The binder covered a surface made of a β-strand, the helices on either side of it and nearby loops on an SGNH hydrolase-type esterase domain-containing protein from Corynebacterium. All structures were computed, and every change in binding was a prediction, not a measurement.

Target sequence: MTLSGGNSTSLLHRIDRAIAKGDLNRGTTTVLISTGFNDYAPMNVMNGASGDFRDIQNVYVRNLHTAAGKIRRIAPNARIIMPGLLSISEPTGLQRICLVNVIPNMPGGIPLGHLQAMELGARDVQMRAAREIGATFIDIKNESRNNHSCAPDKNRWGTGFIDTTTENYNMAYHPSHAGSRYVATRVMQVL

Starting design, a 64-residue minibinder: MKKKKKDKIILLYIIVYDGDDDDDDEETEYEKEEAKDLAKFIKEFMKELGYNVDDNTIKLASAN

The two are predicted to dock like this:
Amino acid sequence: MTLSGGNSTSLLHRIDRAIAKGDLNRGTTTVLISTGFNDYAPMNVMNGASGDFRDIQNVYVRNLHTAAGKIRRIAPNARIIMPGLLSISEPTGLQRICLVNVIPNMPGGIPLGHLQAMELGARDVQMRAAREIGATFIDIKNESRNNHSCAPDKNRWGTGFIDTTTENYNMAYHPSHAGSRYVATRVMQVL
Amino acid sequence: MKKKKKDKIILLYIIVYDGDDDDDDEETEYEKEEAKDLAKFIKEFMKELGYNVDDNTIKLASAN
């Protein structure tokens, strides 16, 4: 099971391919490692909630150490930046996820506290991994705590299955353009 | 106003999602779309700050 919205073995394979293709090379100054927004799909939440979470976190951190080693062997001075995930569910109260937004500023959803717990777990393990490998963590989840799927249309940065009301809508199960822009802003601030 | 004539930035972007590299065709399309949007804004901001941006400035580490 993968934590933080990804298969950490997949991370290592992608690095190996980037090395083989020459996309990671001595001239690389920055490696940005992020997690896809749609990796919080319900299947990932259910897998995370049912597993031995501590062992899964330890595997993730170990794989990040290996990734940093591979990166630094090729580009020893490259900076590694790890942006967190945009907030999806309400952090407090009913902890809803709002997958259908079709009436202006009237998001409706269902409580799904396990998703909030997974979002917090992903944040914690990403912070730990970044600290251990000397990467820069960007706390996107906490910074976007008011921009979740149940936020008002102008403030919603993540969309679900059906969305006709999010301002700057991109596509289903993706950050809105506003959400992507925010993450890009924060990346540029640490570069 | 602000000129960043500093070191060249060559960025490798790795997006990780819950999917197997070996079975990557469908999940790659979601990965590509999200990465494209973020990369577009990063390039835009780099240009505003005075960085040189070309086709080699940002590389995506895709499944293929």

In the starting model, the binder's first strand, from I10 to V16, paired through backbone hydrogen bonds with target residues T29 to G36. The binder's helix lay along the target from M171 to M188. Each step was built on and compared with the incumbent, the best design up to that point.

## Step 1: E33N, L38H and M46A

Adding E33N, L38H and M46A to the starting design was predicted to loosen its grip greatly. In the binder's helix, E33 had rested against target M171, L38 against V183 and A184, and M46 against M188. The variant could not be placed reliably, so its contacts were unknown. A polar ring at 38 and a shorter side chain at 46 may have weakened nonpolar packing, but no edit was tested alone.

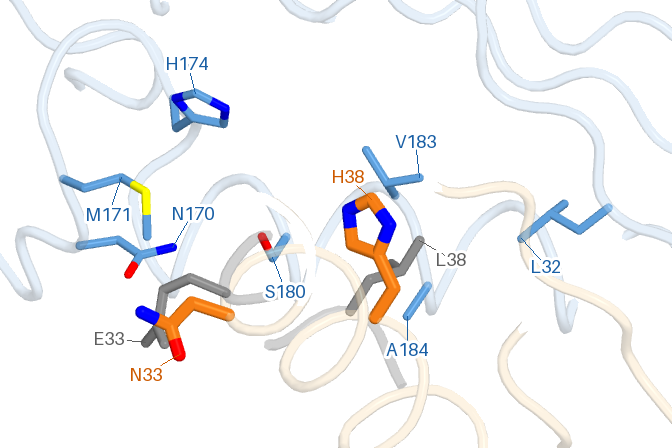
L38H and E33N with target M171, H174, V183 and A184, with old side chains in gray, new ones in orange and target residues in blue. Each close-up shows one of several predicted models, with close polar atoms joined by dashes; the text follows the consensus of the predictions, so the two can differ.

## Step 2: L11M

For L11M, predicted binding held steady. This strand residue had leaned on target T30. In a shifted pose, the methionine lay against target G27 and made backbone hydrogen bonds with T29 and T30, while binder L12 lost target A18 and L24. The gains and losses may have cancelled, and the edit was not kept.

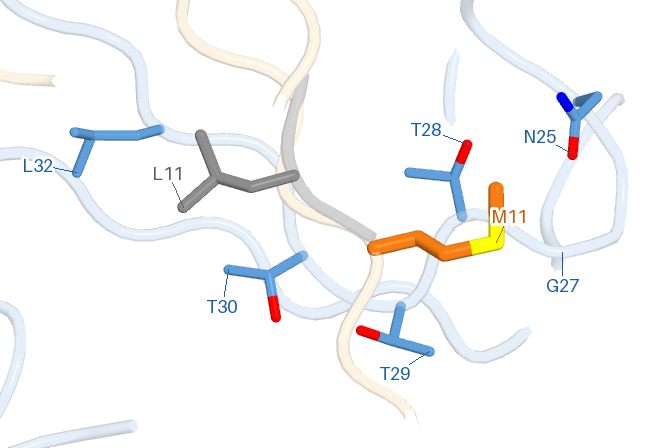
L11M with target G27, T29, T30 and L32.

## Step 3: F41Y

The binder with F41Y roughly matched the incumbent in predicted binding. The helix residue F41 had covered target H177, S180 and R181, and tyrosine retained the last two. The ring seemed to do similar work with or without a hydroxyl, and phenylalanine stayed.

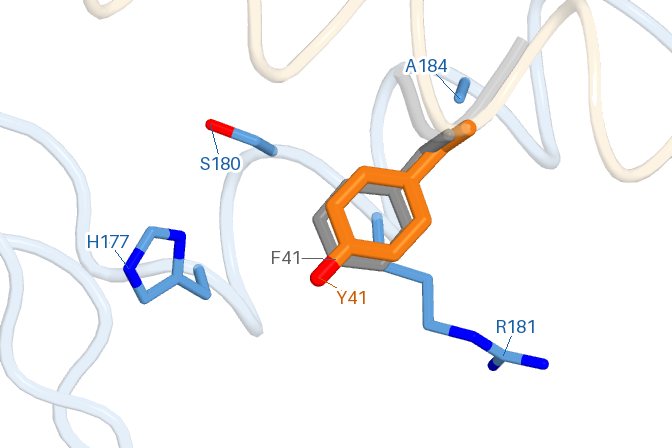
F41Y with target H177, S180, R181 and A184.

## Step 4: L11I

The L11I mutant looked like an improvement in predicted binding. Isoleucine only grazed target T30, L32 and L191, whereas leucine had sat against T30. Elsewhere, binder I15 settled against target S34, and binder I42 against target V187. Branching at the β-carbon favors strand geometry, so isoleucine may have steadied the pairing strand in a way that leucine and methionine did not. This design became the incumbent.

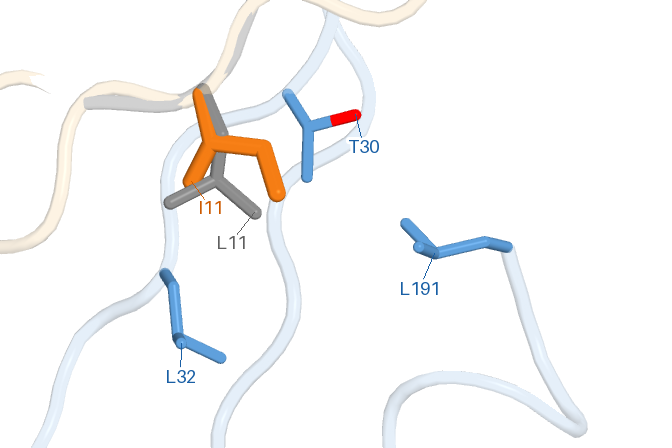
L11I with target T30, L32 and L191.

## Step 5: L12H

With L12H, predicted binding became much worse. The strand residue L12 had nestled among target A18, D23, L24 and V31, with its backbone bonded to T30 and L32. In the altered pose, histidine moved to target G27 and T28, and its backbone paired with T29 and T30. The polar ring probably suited the largely nonpolar site poorly, letting the strand slip out of register. The edit was dropped.

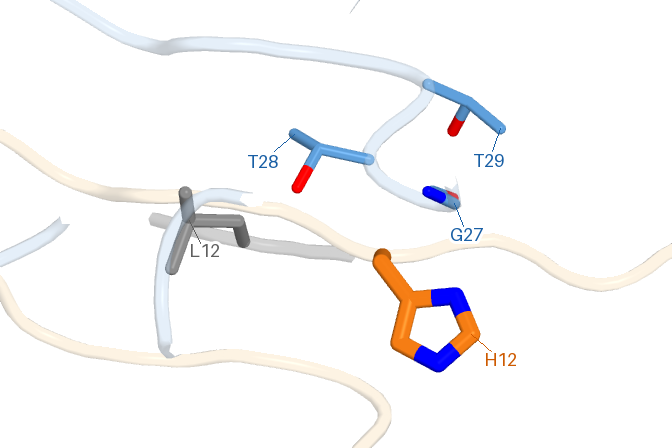
L12H with target G27, T28 and T29, the old binder overlaid on the new pose.

## Step 6: I14R

Introducing I14R sharply loosened the incumbent's modelled grip. From the same face of the strand as L12, I14 had fitted among target L11, R14, I15 and V31 and made backbone bonds to L32 and S34. The binder moved, and the arginine merely brushed target S34 and T35. A long, charged side chain was probably hard to bury in this hydrophobic pocket beside a target arginine. Isoleucine was retained.

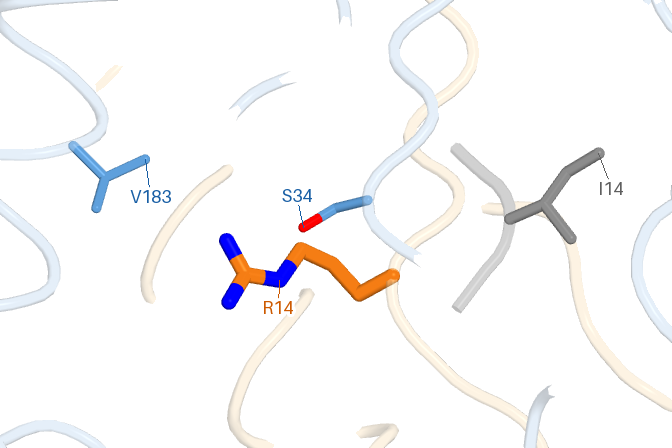
I14R with target S34 and V183, the old binder overlaid on the new pose.

## Step 7: L12E, D18S and S62N

For L12E, D18S and S62N together, predicted binding deteriorated severely. The pose changed, and glutamate kept only the backbone pairing with target T30, losing all of leucine's packing. In the binder's loops, S18 hydrogen-bonded to target G6, where aspartate had only skimmed N7 and N38, and N62 lay against target R14, where serine had bonded to R17. A charge at 12 was a plausible cause, given step 5, but was not isolated. The set was discarded.

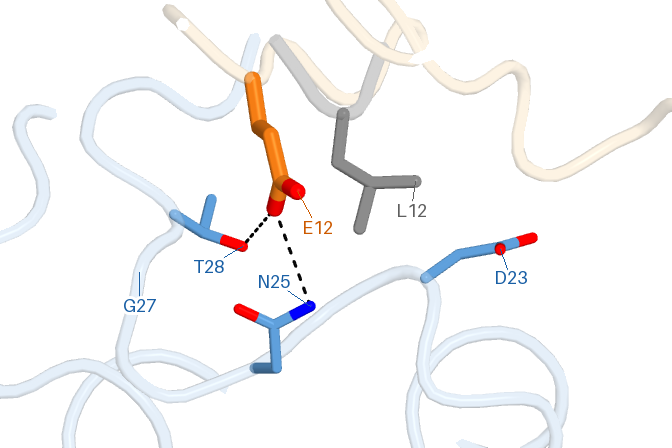
L12E with target D23, N25, G27 and T28, the old binder overlaid on the new pose.

## Step 8: Y17D, G19D and A63S

The binder with Y17D, G19D and A63S was predicted to bind about as well as the incumbent. All three positions lay in loops. Position 17 traded a backbone hydrogen bond to target N38 for a salt bridge with R14, and position 19 lost its bond to target S10. S63 gained a backbone bond to target R17, which alanine had only approached. These exposed polar exchanges apparently balanced, and none was kept.

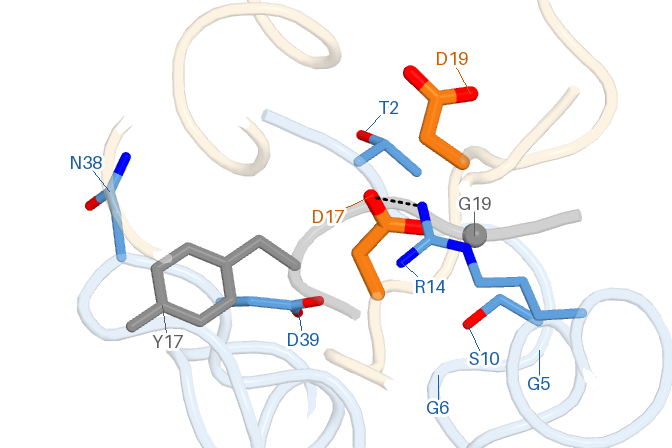
Y17D and G19D with target S10, R14, N38 and D39.

## Step 9: Y13R

The Y13R mutant looked like a large setback for predicted binding. Tyrosine had lain on target L32, on the strand face opposite L12 and I14, and arginine made only glancing contact with L32 and S34. Backbone pairing was also lost between binder I10 and target T29, and between binder I14 and target S34. A charge probably made a poor cover for the nonpolar L32, and the edit was rejected.

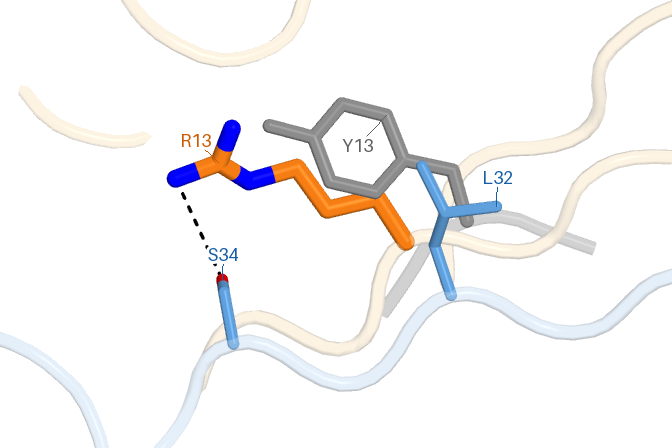
Y13R with target L32 and S34.

## Step 10: F45D

With F45D, predicted binding stayed about where it was. This helix residue had spread across target R181, A184, T185 and M188. Aspartate kept contact with M188 and formed a salt bridge with R181, which may have offset the loss of the ring. The incumbent was unchanged.

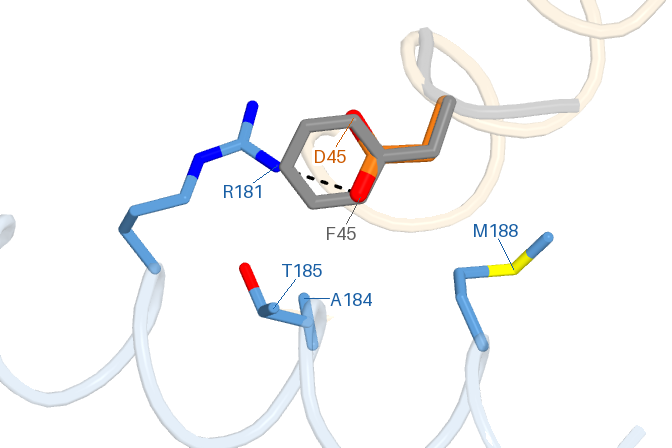
F45D with target R181, A184, T185 and M188.

## Step 11: K8Y, I15T and D18K

Adding K8Y, I15T and D18K greatly weakened the modelled grip. In a displaced pose, the loop residue Y8 took over backbone bonds to target T29 from binder I10, where lysine had made little contact. On the strand, T15 lost isoleucine's packing on target S34 and its backbone bond to R14, and the loop residue K18 found no lasting partner. The strand appeared to have slid, though no single edit could be blamed. None was carried forward.

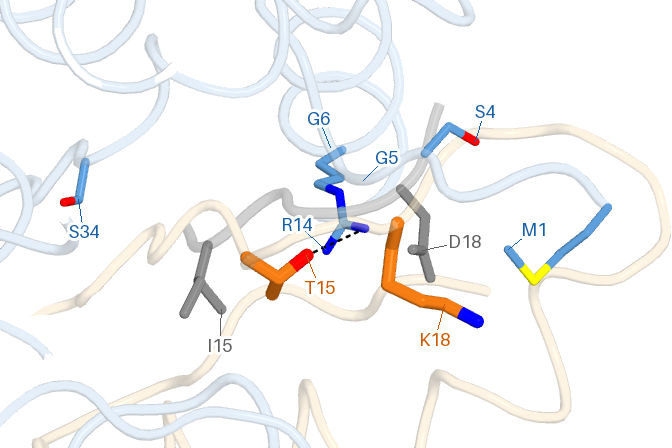
D18K and I15T with target G5, G6, R14 and S34.

## Step 12: L60Q

For L60Q, predicted binding deteriorated. Leucine, in the binder's second strand, had no persistent target contact, and glutamine only brushed target D23. The packing gained by binder I15 and I42 in step 4 disappeared, although other contacts formed. The contacts did not clearly explain the decline, and leucine, which may have supported the binder's own fold, was retained.

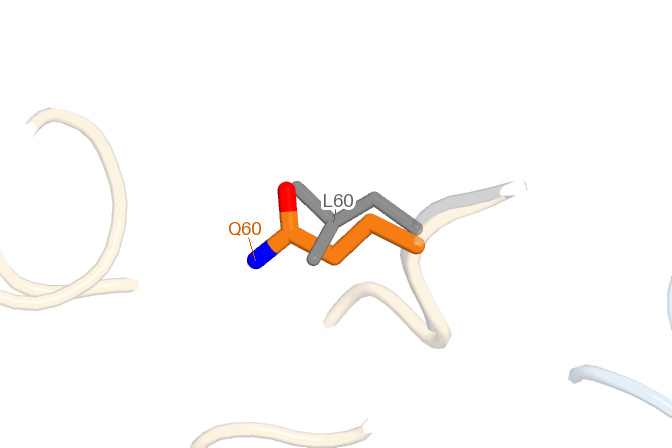
L60Q, with no target residue near enough to be drawn.

## Step 13: I14M, L49I and K59L

The binder with I14M, L49I and K59L fell far short of the incumbent in predicted binding. The pose shifted, and methionine lay against target S34, without isoleucine's pocket contacts or backbone pairing. Helix position 49 still grazed target M188, and position 59, in the second strand, still rested on target D23. The losses suggested that the pocket at 14 needed a compact shape as well as nonpolar character, although I14M was not tested alone. The set was dropped.

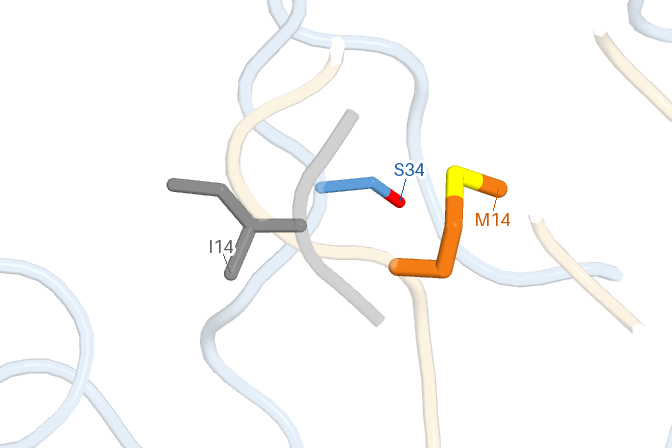
I14M with target S34, the old binder overlaid on the new pose.

## Step 14: L12G

The L12G mutant looked much weaker in predicted binding. The binder moved, and glycine only skimmed target T28, T29 and T30, leaving the site around A18, L24 and V31. Glycine has no side chain to bury and also favors strands poorly. As with histidine and glutamate, the likely cause was the loss of a nonpolar anchor, and leucine stayed.

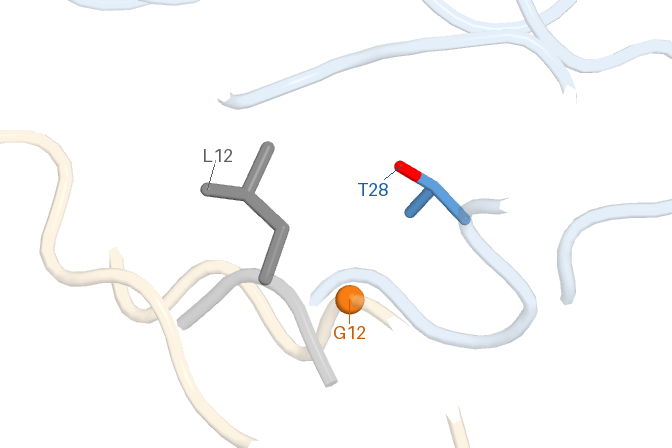
L12G with target T28, the old binder overlaid on the new pose.

## Step 15: E34V

With E34V, predicted binding got worse. Glutamate had reached from the binder's helix to target P175, whereas valine made no sustained contact. Valine was probably too short to span the gap, and it is also a weaker helix former. The edit was not kept.

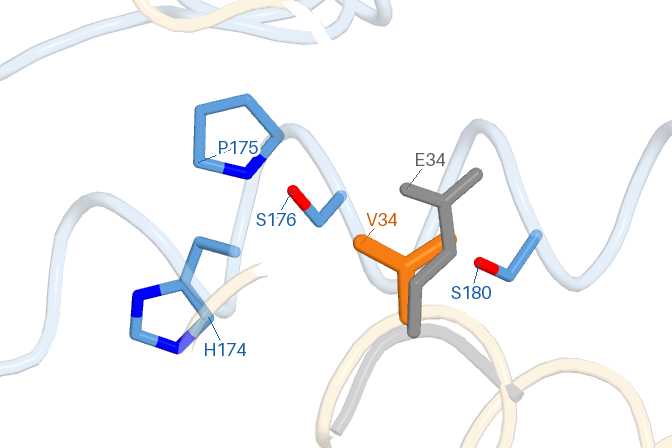
E34V with target H174, P175, S176 and S180.

## Step 16: D22A

Introducing D22A left the modelled grip essentially unchanged. Neither side chain at this loop position held on to the target, which probably explained the indifference. Binder D18 came close to the like-charged target D39 without evident cost. The incumbent stood.

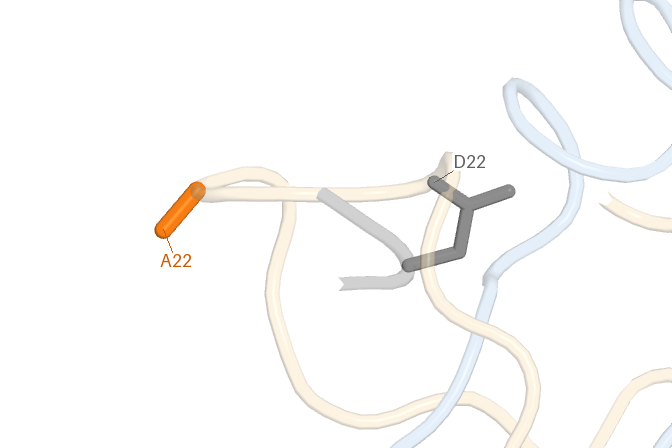
D22A, with the old binder overlaid on the new pose and no target residue near enough to be drawn.

## Step 17: K4P, Y13M and E34Y

For K4P, Y13M and E34Y together, predicted binding improved. Loop position 4 stayed clear of the target, and M13 covered target L32 as tyrosine had. Y34 kept the contact with target P175 and extended to S180, while binder Y30 also came to rest on P175. Aromatic rings stack well on proline, and tyrosine has the reach that valine lacked, so E34Y was a plausible contributor. The credit could not be divided, however, and all three edits entered the new incumbent.

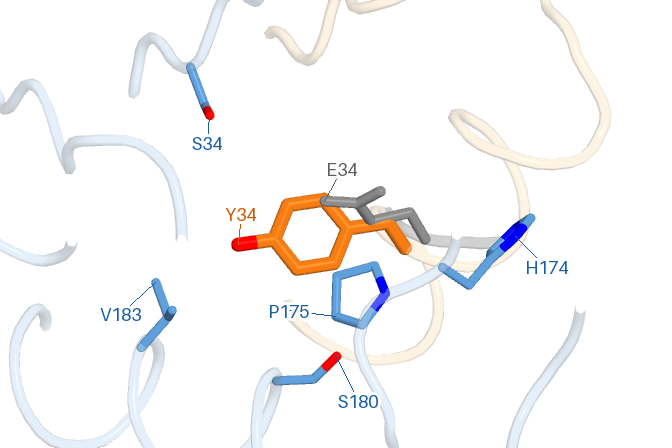
E34Y with target H174, P175, S180 and V183.

## Step 18: I14R, V16L and I42L

The binder with I14R, V16L and I42L was predicted to bind far more weakly than the incumbent. In a shifted pose, the new arginine lay against target S10 and the like-charged R14, having lost the strand pairing. L16 only grazed target D39, giving up valine's backbone bonds to S34 and G36. In the helix, L42 kept target A184 and V187 and added M188. I14R alone had been very damaging in step 6 and was the likeliest cause. The set was discarded.

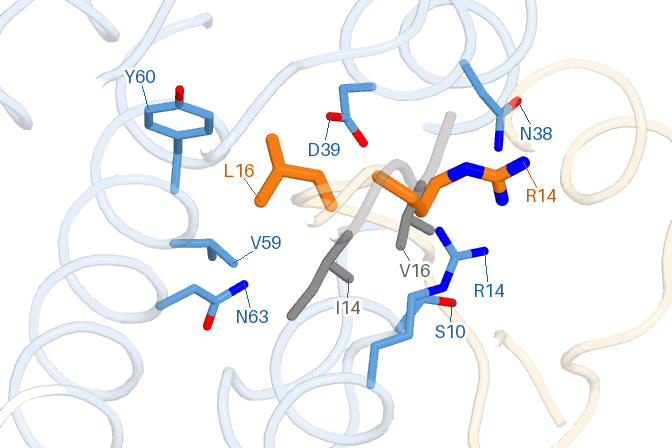
I14R and V16L with target S10, R14, N38 and D39, the old binder overlaid on the new pose.

## The best design

The best design came from step 17 and carried K4P, L11I, Y13M and E34Y. It was predicted to bind better than the starting design, and its interface was modelled with confidence.

Final sequence: MKKPKKDKIIILMIIVYDGDDDDDDEETEYEKEYAKDLAKFIKEFMKELGYNVDDNTIKLASAN

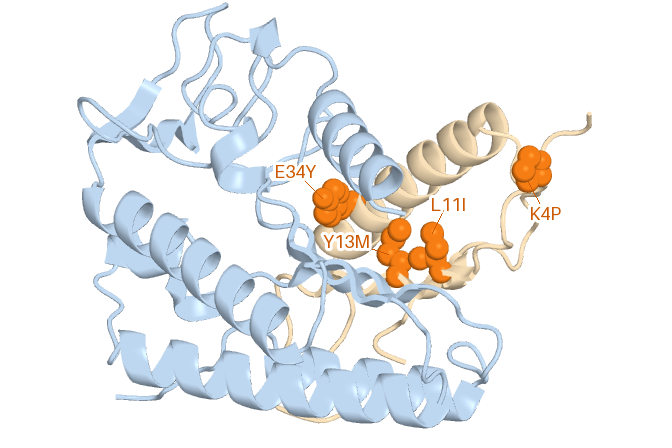
The whole final complex, with the target in pale blue, the binder in pale orange and side chains that differ from the start as orange spheres.

## What the predictions favored

The predictions favored a binder strand held in register with target T29 to G36 and anchored by two nonpolar side chains: L12 against target A18, L24 and V31, and I14 among target L11, R14, I15 and V31. Every variant that replaced either anchor shifted the pose and fared much worse. On the other strand face, they favored isoleucine at 11 and an uncharged residue, tyrosine or methionine, at 13 over target L32.

Along the helix, they favored a side chain at 34 long enough to reach target P175, with tyrosine in the best design. Either phenylalanine or tyrosine served at 41, and 45 accepted a ring or an acid paired with target R181. Nonpolar L38, I42 and M46 covered target V183, A184, V187 and M188, although their individual importance was not established.

The predictions argued against charge at positions 12 to 14, histidine or glycine at 12, valine at 34 and glutamine at 60. Edits confined to the loops brought no predicted gain, even when they added a salt bridge.